# A nanobody against a Chloroflexota cupin

The target is a cupin type-2 domain-containing protein from Chloroflexota, and the sequence here may be just one domain of it.

Target sequence: MKKLKATIHKFSGHWPLKLRWENQRSRDYHASHVSSVSETWLIGKPEGAENFAMRYYKVGEEGFSRKEQHPYDHGILILHGQGLVHLGDSDHPISQGDVVYIPADMEHQLINTSQEPLGFLCIIPARREKNGAVVWADENIVFD

Starting nanobody (VHH): EVQLVESGGGLVQAGGSLRLSCVASGIISEKAALAWYRQPPGNERDWVATILRKRTFYADSVKGRFTVSRDNAKNTLYLQMNSLEPEDTATYYCWDDSRRIWGQGTLVTVSS

Structure prediction before any mutation:
Amino acid sequence: MKKLKATIHKFSGHWPLKLRWENQRSRDYHASHVSSVSETWLIGKPEGAENFAMRYYKVGEEGFSRKEQHPYDHGILILHGQGLVHLGDSDHPISQGDVVYIPADMEHQLINTSQEPLGFLCIIPARREKNGAVVWADENIVFD
Amino acid sequence: EVQLVESGGGLVQAGGSLRLSCVASGIISEKAALAWYRQPPGNERDWVATILRKRTFYADSVKGRFTVSRDNAKNTLYLQMNSLEPEDTATYYCWDDSRRIWGQGTLVTVSS
């Protein structure tokens, strides 16, 4: 029988602006010269996730994520703060509690419009096929 | 305490133009957004436009017709509204994201 293994990452931070987990994998990830984006991977390859990965992003004052598009979709839950999301050719206000679904290949960017950090969970596929090979979403990431 | 006061609303025929102003009683931070929202009669408040430093963002329904701008020396946010349609009829509010405060609103009525 296949051995099942579950993981619990205990919350060790403080809501809403100091979110931390025990054993978290984090890095600073810059999308602009104005402020940094931090990225924390909560579920991915080390947890044995085969279908989805889960990340927490914190976008600082005057910050924004990269303007990107990918051959996979994203599920996003805004945990704190407020801002705008660029989706295709449209912009939309977002705030705490909002859920954003981003289809595959849609251009997107999250923009912090306040002086408080914008924080969100982002769910993506854990793996995808690329040129006949399986590529893990957290392959080759260097964490701090 | 900083207050926001909108002005420039009124009655205008379809196809016409108006310029709204929002004057703050104190210094407005450039590091957070200023925005216009509108509330049509009997409806929820809808986002119209945002300015963050020199970047501007617009709701789809107003792109190409409305322009948001700011004058930091005057602590004033502007909304230039062109090619007005009856569906633009609403009370217009300014929003200061850094203080999370609203103005009291200015009514715009667009007749056909």
């Amino acid at each position: 029988m296949k051995k099942l293994k579950a993981t619990i990452h205990k919350f060790s931070g403080h809501w809403p602006l100091k979110l931390r987990w025990e054993n978290q994998r984090s890095r600073d990830y810059h999308a602009s010269h104005v402020s940094s984006v931090s990225e924390t991977w909560l579920i991915g390859k080390p947890e044995g996730a085969e279908n989805f990965a889960m990340r927490y992003y914190k976008v600082g004052e005057e910050g924004f994520s990269r303007k990107e598009q990918h051959p996979y979709d994203h599920g996003i839950l805004i945990l704190h703060g407020q801002g705008l999301v660029h989706l295709g050719d449209s912009d939309h206000p977002i705030s705490q509690g909002d859920v954003v679904y981003i289809p595959a290949d849609m251009e997107h960017q999250l923009i912090n419009t306040s002086q408080e950090p914008l924080g969100f969970l982002c769910i993506i596929p854990a793996r995808r096929e690329k040129n006949g090979a399986v590529v893990w979403a957290d392959e080759n990431i260097v964490f701090d | 305490e900083v207050q926001l006061v909108e002005s420039g609303g009124g009655l205008v025929q379809a196809g016409g133009s108006l310029r709204l102003s929002c004057v703050a009683s104190g210094i407005i931070s450039e590091k957070a957004a200023l925005a216009w929202y509108r509330q049509p009669p009997g409806n929820e408040r809808d986002w119209v436009a945002t300015i963050l430093r020199k970047r501007t963002f617009y709701a789809d329904s107003v792109k190409g017709r409305f322009t948001v701008s700011r004058d930091n020396a005057k602590n004033t946010l502007y909304l230039q509204m062109n090619s007005l349609e009856p569906e633009d009829t609403a009370t217009y509010y300014c929003w200061d994201d850094s203080r999370r405060i609203w103005g009291q609103g200015t009514l715009v009525t667009v007749s056909s």

The site combines target strand residues, including Q82, L84, D91, P93 and I111, with loops carrying E61, E62 and the stretch T113, S114, Q115. Numbering is sequential along each chain and follows no antibody scheme. All structures and effects described here are model predictions, and none has been tested by experiment.

Each mutant is made from the current lead, the best design so far, and compared with it.

## The binder's loops at target T113 and Q115

Problem: Is binding to the target preserved, improved, or reduced following A33→G + S98→A?

Solution: Improved, in the prediction, and this mutant becomes the current lead. In CDR1, G33 gives up alanine's packing against target T113 but keeps the hydrogen bond between their backbones. In CDR3, A98 rests against target Q115, which serine only grazes. Either mutation could be responsible.

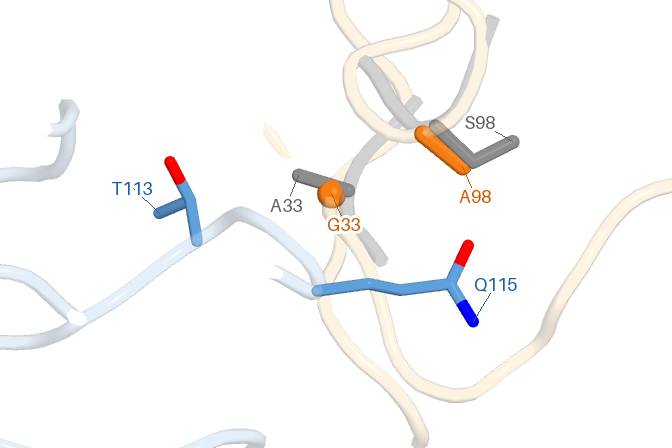
A33→G + S98→A beside target T113 and Q115, with old side chains gray, new ones orange and target residues blue. Here and below, any dashes link polar atoms that lie close in one sampled model; only those that persist from model to model count as bonds in the text.

Problem: In your view, is S29→N + D97→N a gain or a loss for binding?

Solution: A predicted loss. In CDR1, N29 gains a hydrogen bond to target Q115. In CDR3, N97 still bonds to target T113 but loses aspartate's bond and packing with Q82. That loss may outweigh the gain, though the two mutations cannot be separated.

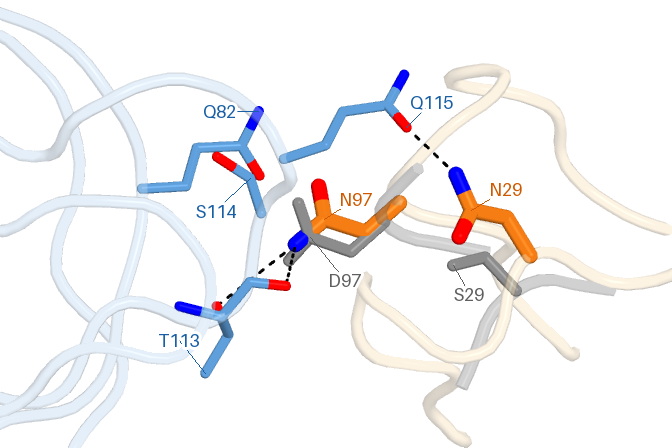
S29→N + D97→N beside target Q82, T113, S114 and Q115.

## The strand surface and target Q82

Problem: Tell me what F57→Y + D97→G does to affinity for the target.

Solution: It lowers predicted affinity. In CDR2, Y57 lies against target L84 and I111 as phenylalanine does. G97, lacking a side chain, loses the hydrogen bonds to target Q82 and T113 and nearly all its packing, making it the likelier cause.

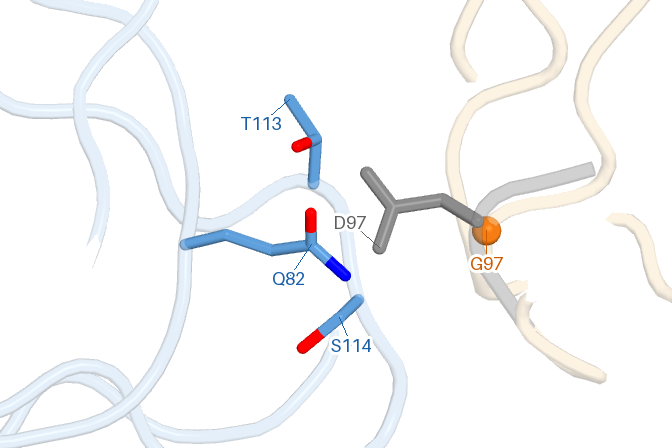
D97→G beside target Q82, T113 and S114.

Problem: Is the F57→Q + R100→Q mutant a stronger binder?

Solution: No, it is predicted to be far weaker, and no reliable bound structure emerges. In the current lead, F57 covers target L84 and I111, while R100 in CDR3 hardly reaches target Q82. Replacing a ring with a polar amide over that hydrophobic patch is the more plausible culprit.

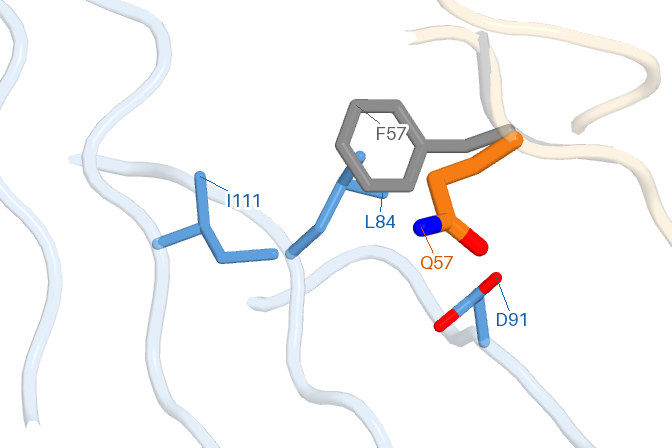
F57→Q laid onto the current lead's pose, beside target L84, D91 and I111.

Problem: Does D97→Y make the binder–target association less stable?

Solution: No, the modelled association becomes more stable, and Y97 joins the current lead. Tyrosine gives up aspartate's hydrogen bonds to target Q82 and T113 but still lies against both, and against S114. Binder W95 now bonds to Q82. A broad ring may cover these polar residues well while a neighbour supplies the hydrogen bond.

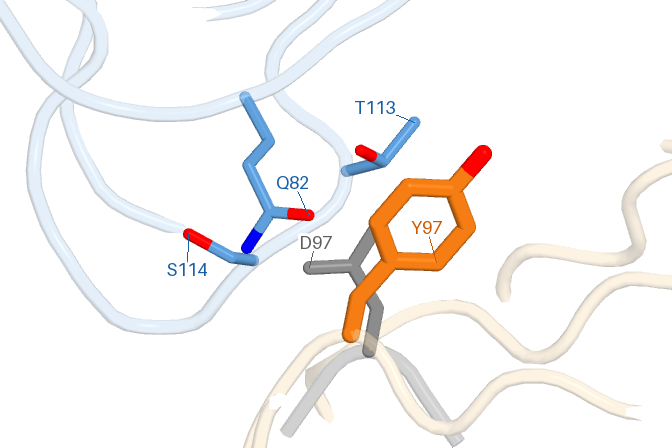
D97→Y beside target Q82, T113 and S114.

Problem: Following F57→W, is binding preserved, improved, or reduced?

Solution: Improved, as computed, so W57 is carried forward. Tryptophan keeps the contacts with target L84 and I111 and also reaches D91. Its larger ring probably buries more of the strand surface, enough to offset two lost contacts: binder K31 with target E62, and binder L52 with target T113.

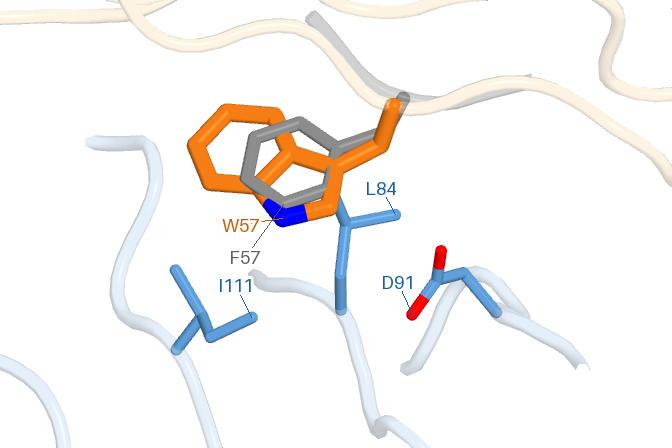
F57→W beside target L84, D91 and I111.

Problem: Would you call Y97→T a gain or a loss for binding?

Solution: A loss, by the prediction. T97 makes hydrogen bonds from its backbone to target Q82, and to the backbone of target T113, but loses the packing on T113 and S114. Binder S29 and A32 gain contacts with target Q115. These additions apparently cannot replace the ring's coverage.

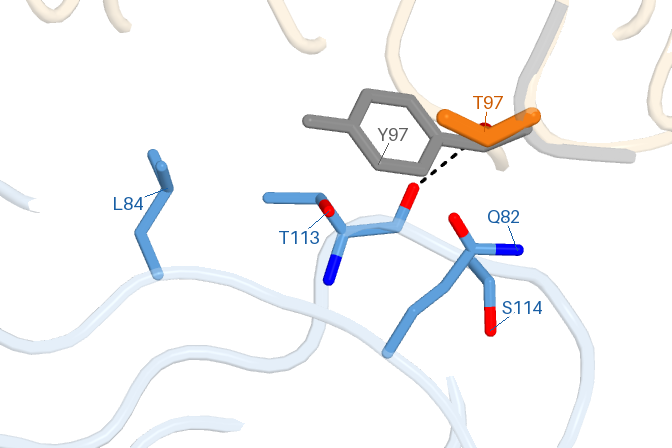
Y97→T beside target Q82, L84, T113 and S114.

Problem: What does Y97→L do to affinity?

Solution: It lowers the computed affinity. Leucine touches the same three target residues as tyrosine, and its backbone bonds to Q82. Binder K31 gains a salt bridge to target E61, and both S29 and K31 engage target Q115. These contacts do not explain the decline; perhaps a flat ring fits better than a branched chain.

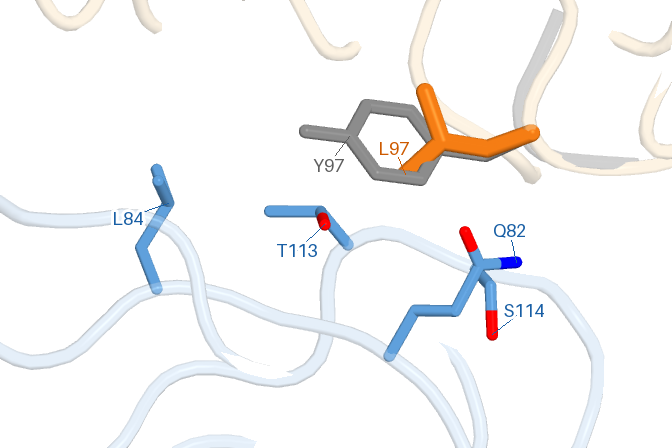
Y97→L beside target Q82, L84, T113 and S114.

Problem: Does R55→N + W57→V give a stronger binder?

Solution: No, a far weaker one is predicted, with no trustworthy pose. Binder R55 only brushes target F64 and I111, whereas W57 spans target L84, D91 and I111. Valine is hydrophobic but probably too small for that role, although R55→N may contribute too.

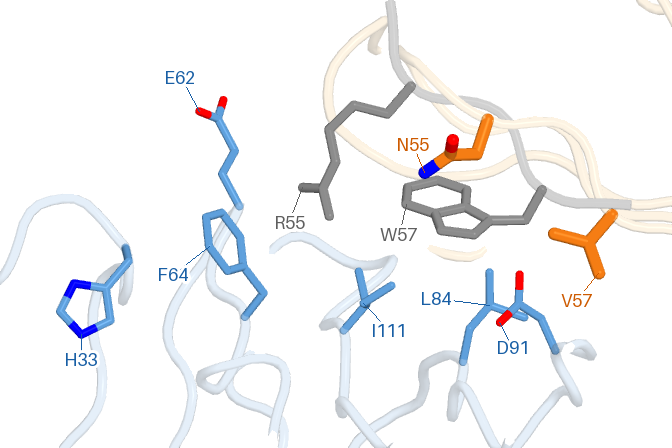
R55→N + W57→V beside target H33, E62, F64, L84, D91 and I111.

## CDR3 along the target's T113 loop

Problem: Does A98→P make the association less stable?

Solution: Yes, it is predicted to be less stable. In the current lead, A98 has only a glancing contact with target Q115. Proline sits against that residue, and binder S29, K31 and A32 gain contacts too, so the interface offers no clear explanation. Proline may constrain CDR3 unfavorably.

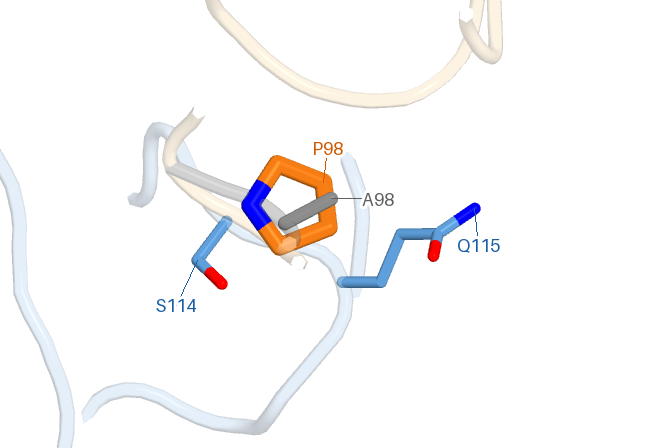
A98→P beside target S114 and Q115.

Problem: Is binding preserved, improved, or reduced after Y97→Q?

Solution: Reduced, in the model. Q97 hydrogen-bonds to target T113 and, through its backbone, to Q82, but of tyrosine's packing it keeps only that on Q82. Binder S29, K31 and W57 also gain contacts. Again, added polar bonds seem a poor substitute for the ring.

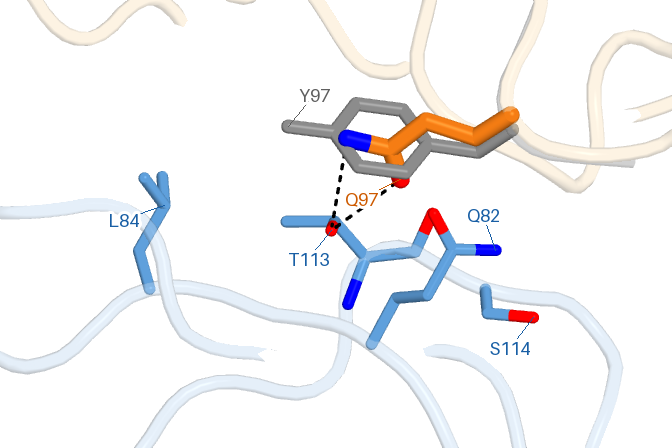
Y97→Q beside target Q82, L84, T113 and S114.

## CDR1 and the target's loops

Problem: Would you judge K31→L a gain or a loss?

Solution: A computed loss for binding. Both lysine and leucine lie against target E61, so the contacts show no difference. Removing a positive charge near the target's acidic E61 and E62 is a plausible reason.

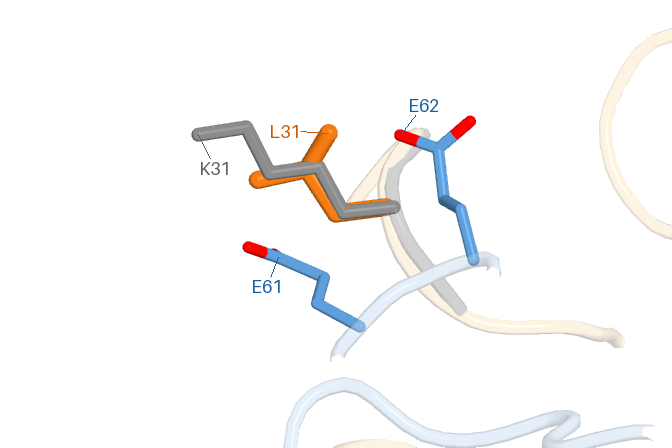
K31→L beside target E61 and E62.

Problem: Tell me what G33→P does to affinity.

Solution: It lowers predicted affinity sharply, and the binder cannot be placed with confidence. G33 makes a backbone-to-backbone hydrogen bond with target T113. Proline lacks an amide hydrogen and restricts backbone angles, either of which could disrupt this pairing.

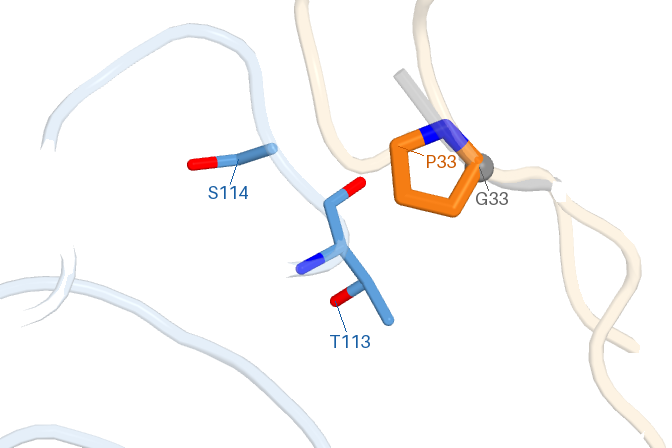
G33→P laid onto the current lead's pose, beside target T113 and S114.

Problem: Is the K31→H + G33→Q mutant a stronger binder?

Solution: No, it is expected to be far weaker, and its pose is uncertain. Histidine largely removes the positive charge beside target E61, while glutamine adds bulk where the binder's backbone meets target T113. Crowding there is plausible, but neither mutation is tested alone.

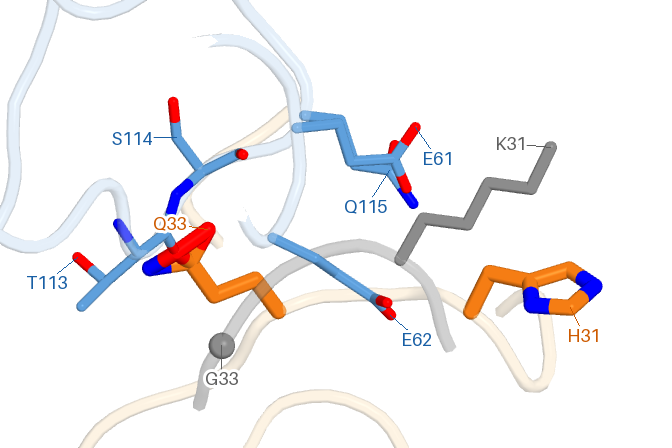
K31→H + G33→Q beside target E61, E62, T113, S114 and Q115.

## The base of CDR2

Problem: Does T50→P make the association less stable?

Solution: Yes, far less stable in the prediction, with no dependable complex to inspect. Binder T50 rests on target L84 and lies where nanobodies normally have a β-strand. Proline may distort that strand and the binding surface it supports.

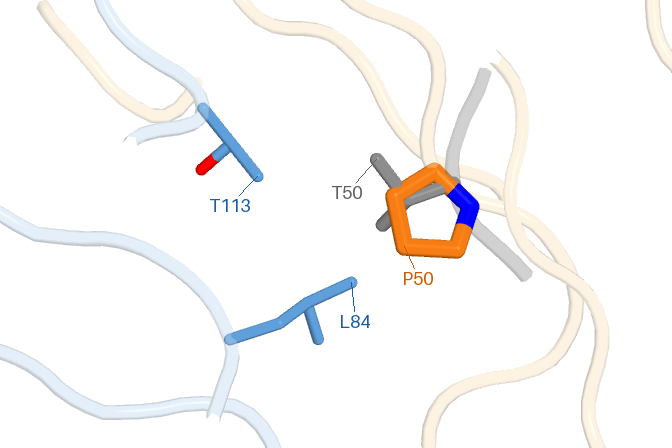
T50→P beside target L84 and T113.

## CDR1 side chains near target S114 and E61

Problem: Is binding preserved, improved, or reduced following A32→S?

Solution: Roughly preserved, as modelled, and the current lead keeps alanine. Serine retains the contact with target S114, reaches Q115 and bonds to the backbone of T113. The new bond may only repay the cost of taking its hydroxyl out of water.

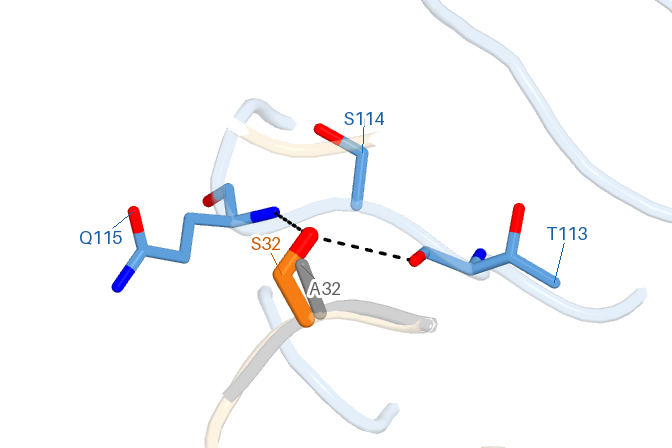
A32→S beside target T113, S114 and Q115.

Problem: In your view, is K31→R a gain or a loss for binding?

Solution: Neither; the prediction is a wash, and K31 stays. Arginine keeps the contact with target E61 and adds a salt bridge to it. Together with the leucine result, this suggests that positive charge matters more than a particular ion pair.

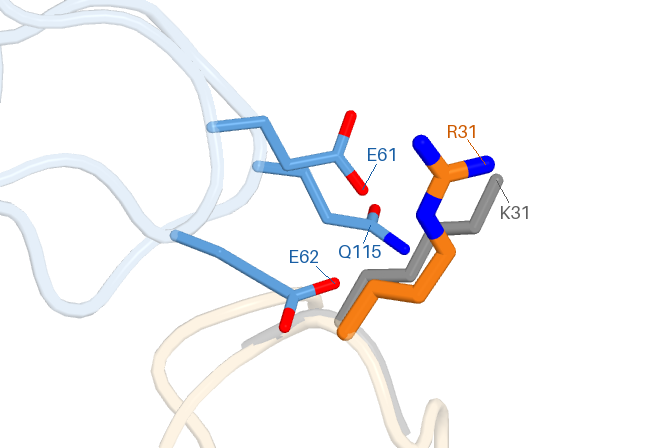
K31→R beside target E61, E62 and Q115.

## The whole interface

The best design carries A33→G + F57→W + D97→Y + S98→A. It is predicted to bind far better than the starting nanobody, and its interface is modelled with confidence.

Final sequence: EVQLVESGGGLVQAGGSLRLSCVASGIISEKAGLAWYRQPPGNERDWVATILRKRTWYADSVKGRFTVSRDNAKNTLYLQMNSLEPEDTATYYCWDYARRIWGQGTLVTVSS

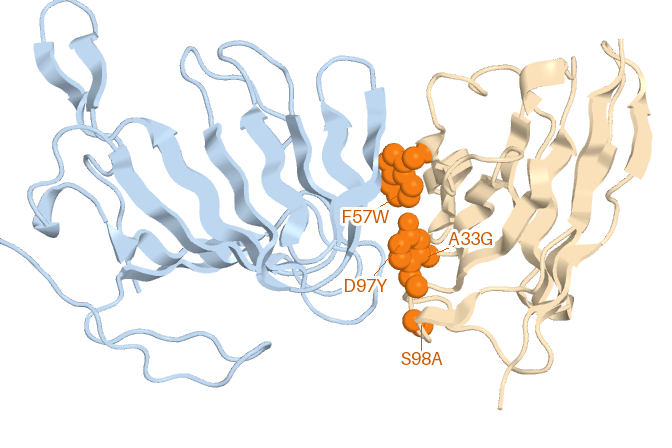
The final complex, with the target pale blue, the binder pale orange and side chains that differ from the start as orange spheres.

What does this target want from a binder? The predictions favor two large aromatic side chains: tryptophan at binder position 57, over target L84, D91 and I111, and tyrosine at 97, against target Q82, T113 and S114. Each helps as a single mutation. They also favor a positive residue at binder position 31, near target E61, and accept alanine or serine at 32. At 33 they favor a very small residue whose backbone can pair with target T113, although glycine's benefit is seen only together with A98.

Other binder residues complete the modelled interface. W47 and T50 rest on target L84, R53 forms a salt bridge with target E62, and D60, K63 and W95 hydrogen-bond to target S90, the D89 backbone and Q82, respectively. Of these, only T50 is probed by mutation.

The predictions argue against proline at binder positions 33, 50 and 98, against leucine at 31, and, from paired mutations only, against small or non-aromatic residues at 57. They also discourage trading the ring at 97 for extra hydrogen bonds, since covering this site appears to count for more than adding polar contacts.